# Shaping a nanobody against sirohydrochlorin chelatase

Our target is sirohydrochlorin chelatase from Sulfuricystis, or possibly one domain of it. The site we are looking at spans helical surface, a strand and neighboring loops.

Here is the target: MKGIILFGHGARNAEYIEPFRRIRARVEALQPDTPVEIGFLELTSPPLEASIECLVGRGVKHIRIVPIFFAPGRHVLKDLPQLLANAMERFPGVEFEVAECVGEVDGVIAAMAAHAVACP

And here is our starting binder, a nanobody: QVQLVESGGGLVQAGGSLRLSCAASGRTSSIQRMGWFRQAPGKEREFVAVVSRSGGSTDYAHSVKGRFTISRDNAKNTVYLQMNSLKPEDTAVYYCAVSHNYVFLPGTTYWGQGTQVTVSS

Predicted structure:
Amino acid sequence: MKGIILFGHGARNAEYIEPFRRIRARVEALQPDTPVEIGFLELTSPPLEASIECLVGRGVKHIRIVPIFFAPGRHVLKDLPQLLANAMERFPGVEFEVAECVGEVDGVIAAMAAHAVACP
Amino acid sequence: QVQLVESGGGLVQAGGSLRLSCAASGRTSSIQRMGWFRQAPGKEREFVAVVSRSGGSTDYAHSVKGRFTISRDNAKNTVYLQMNSLKPEDTAVYYCAVSHNYVFLPGTTYWGQGTQVTVSS
């Protein structure tokens, strides 16, 4: 069974999670049978580790992590591999995949550009 | 399956420069990350530099920042490491690494055979 984690850096602002919830709703509409969780590196709940545990508890064996970033910071490039290495040790029957961050995806860039030039 | 071939290593005087190359073949269309690691005698393998598919996201080990530059040519599936102002401490076997993941993960990273870099004083 395959699952998705929408992964963010985190922020102190409590409203930071709301765009992630909107993305999750769209993903669930596209793939109704795929479990989708939201997880953060820091500052915002739930932490990525908790989202992994949730999917594993639901029987997921393949987790696709989707970084919702324009660009990763040094902490993401260094900390995410370590966090996932620890998770792989804890859940050896679970496969992890890390997708390209959305800021590098051509279709996302095209949508942002279209928005920037849209007339009132 | 990805095959990696490093080149460009050798002997160089301190203060000199070398350019390493690593060409990937096989299942190359979905390679996201390319990078370089190194291992000195008696030490563990350490991170040197990494670059994203777009080339816009790079990171460097503190010990090489400002002296080394990583770049990639996606048309040739090749990653480069330009090494300037070399020091004897840079002496190591340099390994190319690639991943289909956005970050390097255990068990999913492909490694080259390594190329020796020796910096003499």

We number sequentially along each chain, without an antibody scheme. Every structure and binding effect here is a model's prediction, and experiments might show otherwise.

The nanobody's CDR3 lies along the target strand at V98 and reaches the helix bearing P81, L84 and A85. Its CDR2 meets target P72, R74, L77 and E104. Each mutant is made from the best design so far, which we call the parent. Mutated positions always belong to the binder, and their contact partners to the target.

## Q to K at position 32, P to W at position 106

In CDR1, Q32 rests against E100 and hydrogen-bonds to the backbone of V98 and E100. In CDR3, P106 sits against A85. Together, these mutations appear to impair predicted binding severely. The mutant has no reliable docked structure. Tryptophan may be too bulky beside the helix, but we cannot separate its effect from the lysine's.

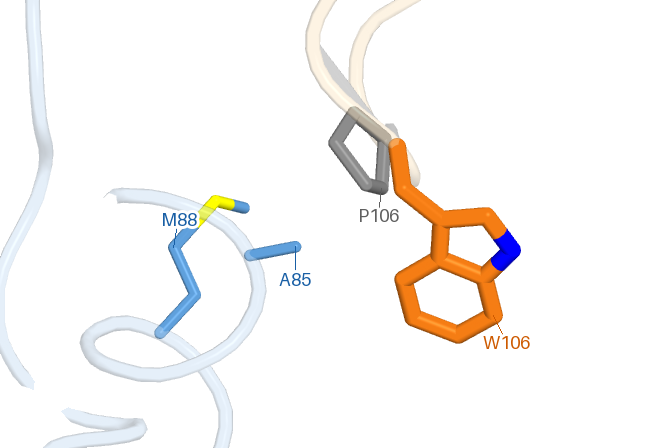
P to W at position 106 near target A85 and M88, with the old side chain gray, the new one orange and target residues blue. Each close-up shows one of several predicted models, with close polar atoms joined by dashes; the discussion ignores those that don't recur across predictions.

## N to E at position 101, Y to K at position 102

Within CDR3, N101 hydrogen-bonds to the backbone of V98. Y102 nestles against P72, V98 through C101, and E104, pairing backbones with V98 and hydrogen-bonding to E104. With both replaced, the binder is expected to bind far less tightly. No convincing complex emerges, perhaps because charged side chains fit poorly against a backbone edge and a partly nonpolar surface.

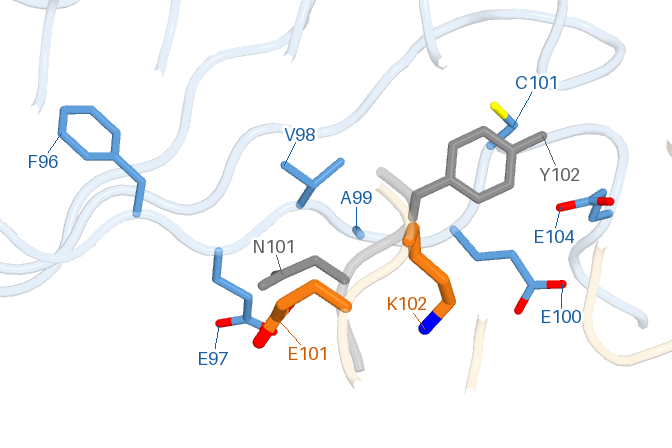
N to E at position 101 and Y to K at position 102, beside target F96 through C101 and E104.

## N to R at position 101, Y to R at position 102

Again we replace the asparagine bonded to V98 and the tyrosine lying across the neighboring loop. In the predictions, the double-arginine form performs far worse than the parent. Its placement is uncertain. Despite the acidic residues nearby, positive charge seems a poor substitute for the original fit.

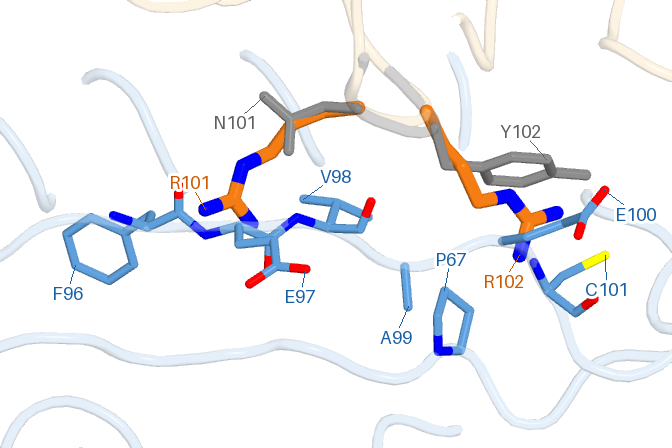
Arginines at positions 101 and 102, laid onto the parent's pose near target P67 and F96 through C101.

## N to G at position 101

Now N101, with its bond to the V98 backbone, changes alone. If we introduce glycine, what we see is much looser predicted binding, with no dependable binding geometry. So the asparagine matters in its own right. Glycine cannot make its side-chain hydrogen bond and probably leaves the loop floppier.

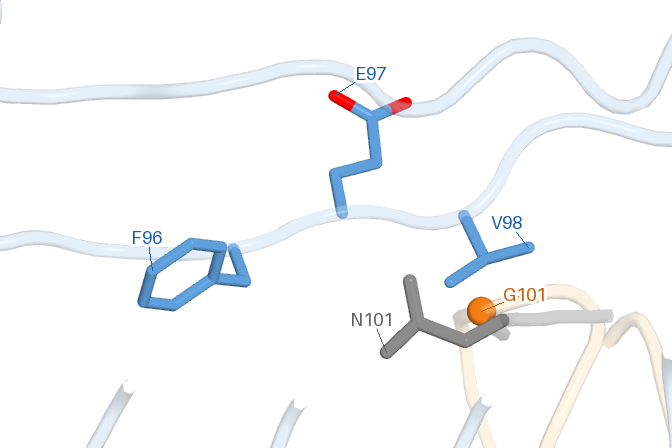
N to G at position 101, beside target F96, E97 and V98.

## L to F at position 105, P to W at position 106

These CDR3 residues face the helix, L105 against P81 and L84, and P106 against A85. The pair of mutations appears to weaken modelled binding greatly. We get no trustworthy pose. The rings may crowd the helix, and losing proline may relax the loop, though neither change is tested alone.

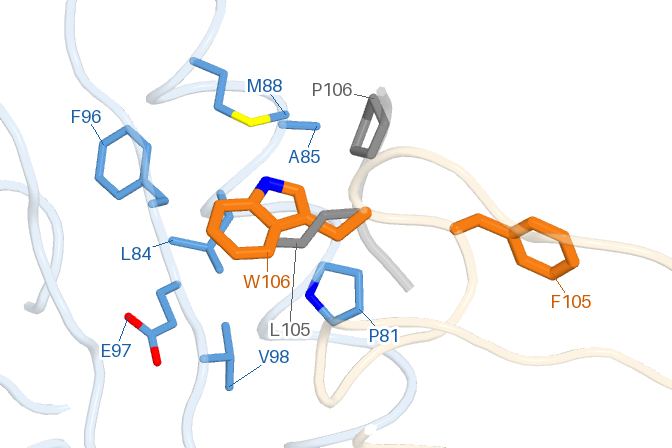
L to F at position 105 and P to W at position 106, near target P81, L84, A85 and M88.

## S to F at position 29, S to H at position 54

S29 in CDR1 makes no lasting contact, while S54 in CDR2 hydrogen-bonds to E104. With these mutations, the binder is expected to bind more tightly, and this becomes our parent. F29 stays off the target, and H54 now lies against E104. A broader polar ring may suit this acidic patch, but either mutation could contribute.

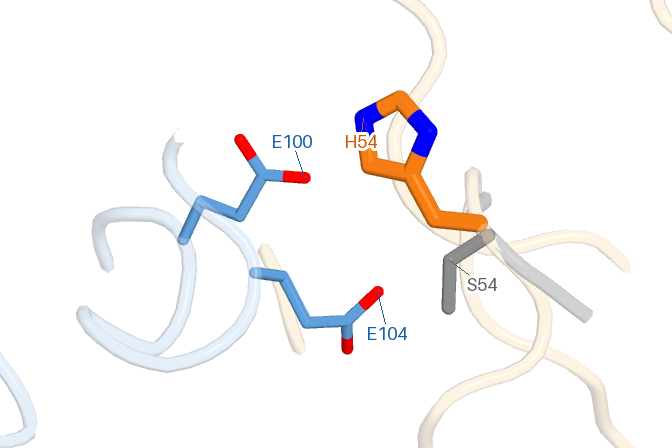
S to H at position 54, beside target E100 and E104.

## G to L at position 56, Y to M at position 102

G56 in CDR2 only grazes A71 and E104, while Y102 has its broad contact and its hydrogen bond to E104. This form is predicted to perform worse than the parent. L56 finds no stable partner. M102 keeps the backbone pairing and reaches P67 and F69, but gives up A99, E100 and E104, and binder V103 loses V98. Those losses may explain the decline, although the leucine could share the blame.

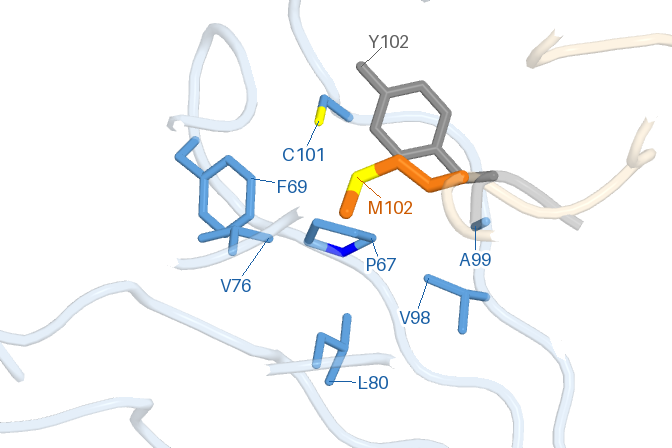
Y to M at position 102, among target P67, F69, V98, A99 and C101.

## F to S at position 29, T to V at position 109

Neither F29 nor T109, in CDR3, touches the target consistently. If we introduce these mutations, the model shows looser binding. The replacements make no lasting contact either, so the interface offers no explanation. We keep F29, without knowing whether it is the one that matters.

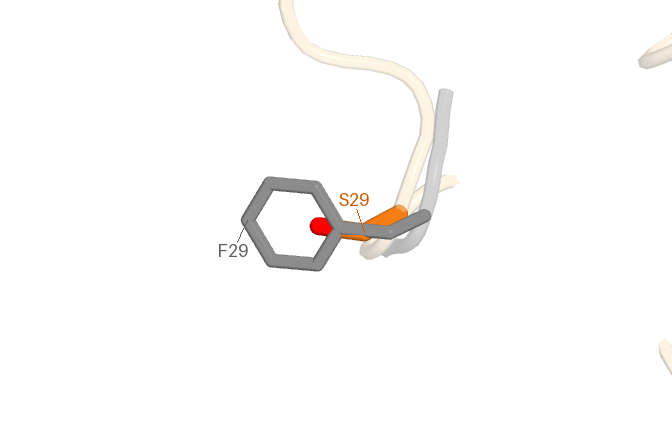
F to S at position 29, with no target residue close enough to draw.

## H to L at position 54, G to S at position 56

H54 lies against E104, and G56 brushes A71 and E104. These mutations appear to impair computed binding. L54 loses steady contact, and S56 merely skims E104. A nonpolar leucine is plausibly a poor neighbor for glutamate, though the turn may also need its glycine.

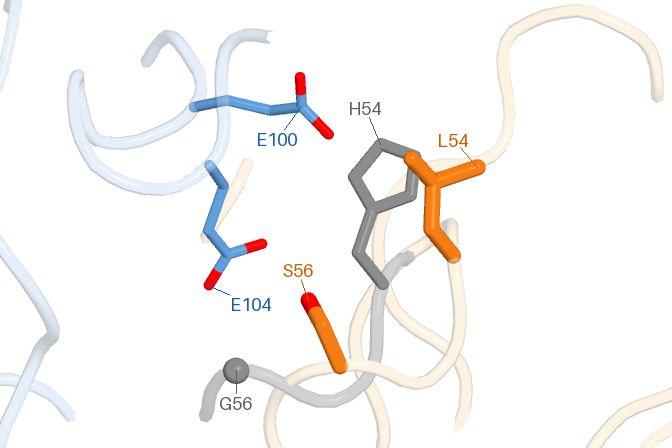
H to L at position 54 and G to S at position 56, near target E100 and E104.

## R to Q at position 33, S to T at position 57

R33 in CDR1 lightly touches L77, and S57 in CDR2 rests on P72. With both changed, the binder is expected to bind less tightly. Q33 still grazes L77, and T57 keeps P72 while adding a hydrogen bond to E104. Elsewhere, binder L105 gains contact with P81, and Q32 loses its bond to E100. The contacts give no clear verdict, but losing a positive charge near acidic residues may cost something.

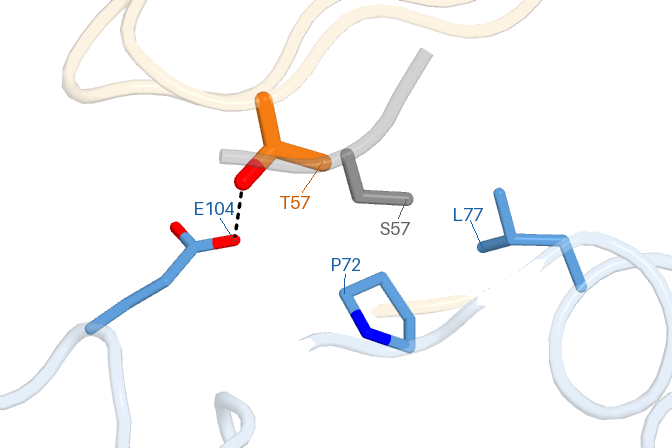
S to T at position 57, near target P72, L77 and E104.

## Q to L at position 32

We return to Q32, which leans on E100 and bonds to the target backbone. The leucine form is predicted to perform better than the parent, and we carry it forward. L32 keeps the packing on E100 without the hydrogen bonds. Leucine may cover the carbon portion of that glutamate while avoiding the cost of stripping water from an amide.

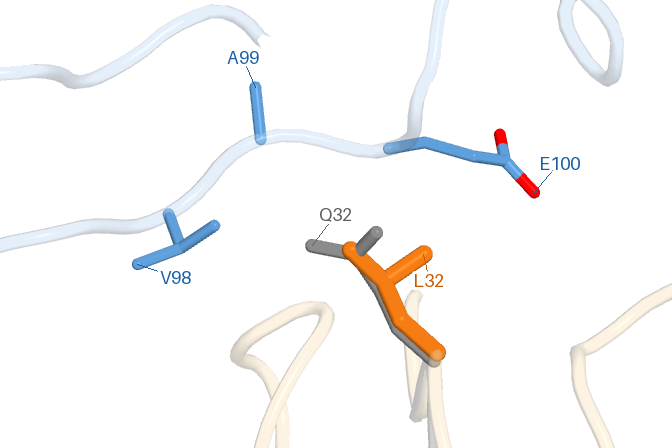
Q to L at position 32, beside target V98, A99 and E100.

## N to G at position 101, Y to G at position 102

N101 bonds to V98, and Y102 spans the surface from P72 to E104. If we introduce glycine at both, we see far looser predicted binding. G101 hardly reaches V98, and G102 retains only the backbone pairing. Binder S52 loses a hydrogen bond to E104. Binder R33 gains a salt bridge to E104, V103 meets V76, and L105 meets P81, yet these apparently cannot replace the missing side chains.

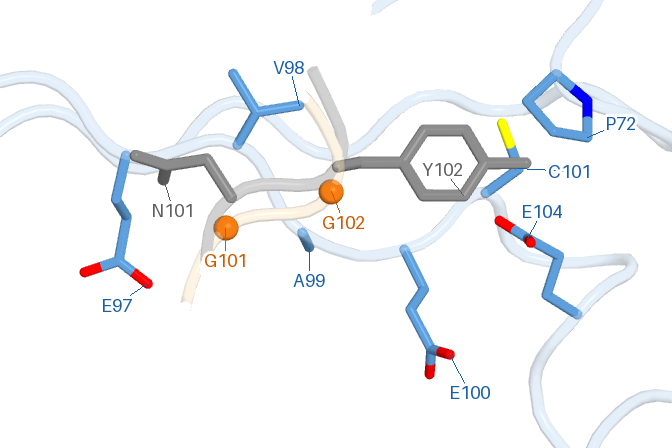
Glycines at positions 101 and 102, near target P72, V98 through C101, and E104.

## F to L at position 104, L to I at position 105

In CDR3, F104 just brushes P81, and L105 sits against L84. These mutations appear to improve predicted binding, giving us a new parent. L104 and I105 keep those same contacts. Elsewhere, binder P106 gains P81, the backbone of G56 bonds to target E104, and V103 loses V98. The aliphatic pair may let the nanobody settle differently, though we cannot credit either residue alone.

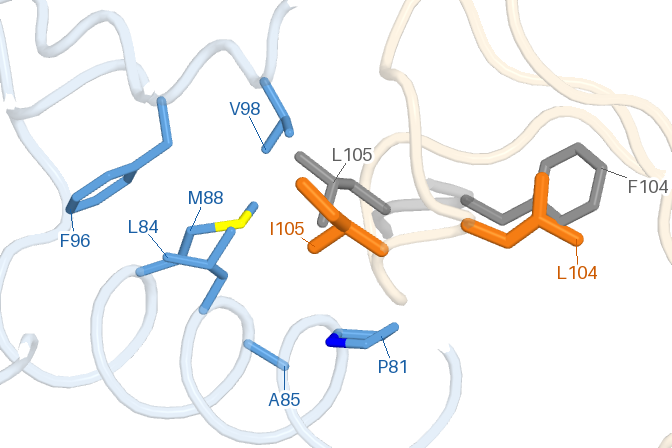
F to L at position 104 and L to I at position 105, near target P81, L84, A85 and M88.

## Y to M at position 102

This time Y102, with its broad packing and its bond to E104, changes alone. With methionine, the binder is expected to bind far less tightly. M102 keeps the backbone pairing and much of the packing, adding P67 and F69, but loses A99 and E104. Binder V103 gains L77, while G56 loses its bond to E104 and S57 leaves P72. Tyrosine's ring and hydroxyl probably help seat CDR2 as well as CDR3.

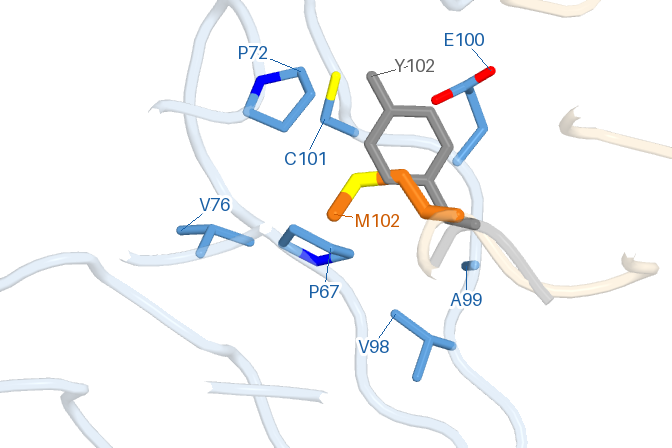
Y to M at position 102, among target P67, P72 and V98 through C101.

## T to L at position 108

T108, late in CDR3, rests on M88. The leucine form is predicted to perform about on a par with the parent, which we keep. L108 rests on M88 too, suggesting that this edge tolerates a greasier side chain without rewarding it.

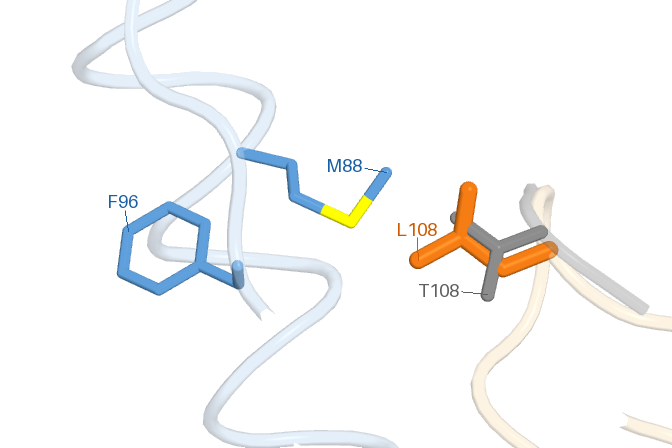
T to L at position 108, near target M88 and F96.

## R to Y at position 33, L to F at position 104

R33 grazes P72 and L77, and binder L104 grazes P81. If we introduce these aromatics, the model shows much looser binding. Y33 presses against L77, while F104 hardly touches P81. Binder G56 loses its bond to target E104, although binder K65 also escapes a like-charge approach to R74. The added bulk may shift CDR2, with either mutation potentially responsible.

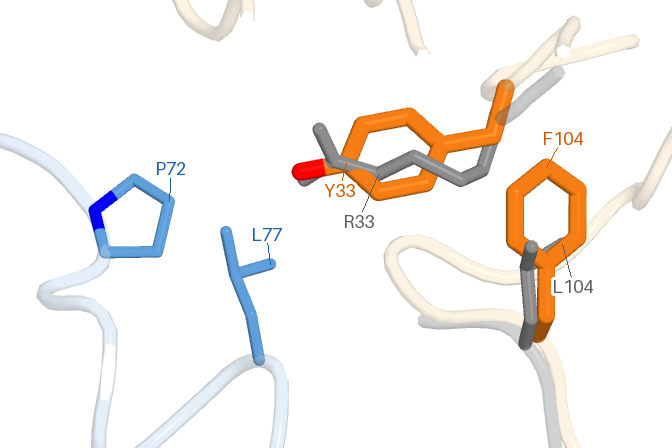
R to Y at position 33 and L to F at position 104, with target P72 and L77.

## R to W at position 33

Here R33, with its light touch on P72 and L77, changes alone. Tryptophan appears to impair predicted binding sharply. W33 holds no steady contact. Binder S52 and G56 lose their bonds to E104, and S57 leaves P72, while L32 gains A99 and H54 bonds to the E104 backbone. Arginine's charge or slender shape may support the seating of CDR2, which would fit the glutamine and tyrosine mutants too.

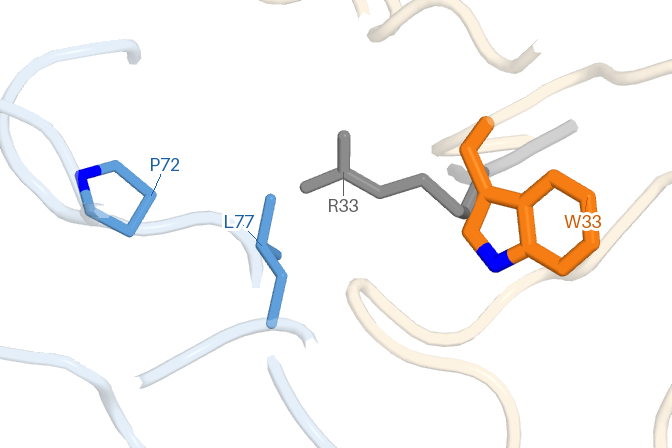
R to W at position 33, near target P72 and L77.

## G to Y at position 56, Y to K at position 102

Both residues hydrogen-bond to E104, G56 through its backbone and Y102 alongside its packing and its pairing with V98. With these mutations, the binder is expected to bind far less tightly. No credible complex forms in the model. Losing Y102 could be enough, and a large ring at 56 may also strain the turn.

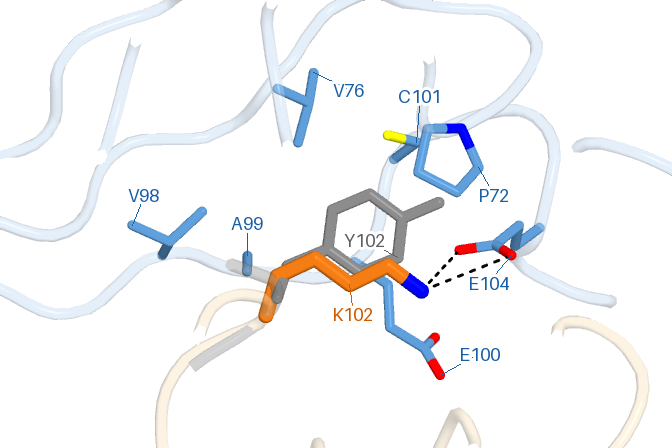
Y to K at position 102, near target P72, V98 through C101, and E104.

## The resulting design and what the target wants

Our best design carries F29, L32, H54, L104 and I105. It is predicted to bind far better than the start, with a confidently modelled interface.

Here is its sequence: QVQLVESGGGLVQAGGSLRLSCAASGRTFSILRMGWFRQAPGKEREFVAVVSRHGGSTDYAHSVKGRFTISRDNAKNTVYLQMNSLKPEDTAVYYCAVSHNYVLIPGTTYWGQGTQVTVSS

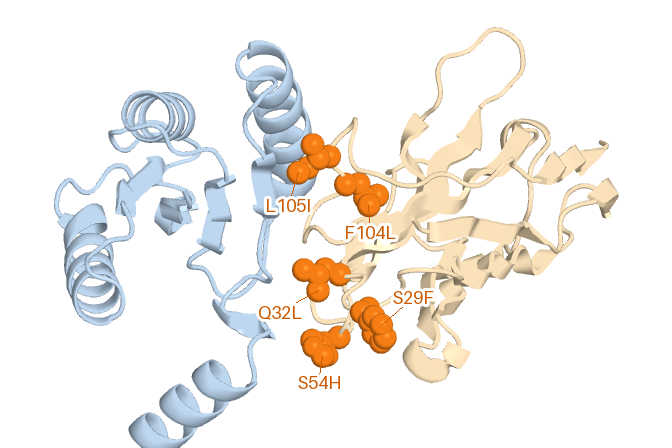
The final complex, with the target pale blue, the binder pale orange and side chains that differ from the start as orange spheres.

The predictions favor a center built on binder N101 and Y102: an amide bonded to the V98 backbone, then an aromatic ring whose hydroxyl reaches target E104. Along the helix, they favor modest nonpolar side chains, with binder V103, I105 and P106 covering L80, P81, L84 and A85, and L104 alongside. Position 108 accepts threonine or leucine against M88.

Around the target's glutamates, the favored design is mostly polar. Binder R53 forms a salt bridge with E100 and H54 hydrogen-bonds to it, while L32 supplies nonpolar packing. Binder S52 and the G56 backbone bond to E104. Binder D59 pairs with R74 throughout, though it is never mutated.

The predictions argue against glycine or charged residues at 101 and 102, methionine at 102, and replacing R33, especially with an aromatic. Less certainly, since those mutations come in pairs, they discourage large rings at 104 through 106 and side chains at 56. Above all, they favor keeping both CDR2 and CDR3 seated, since a new contact can come at the cost of others nearby.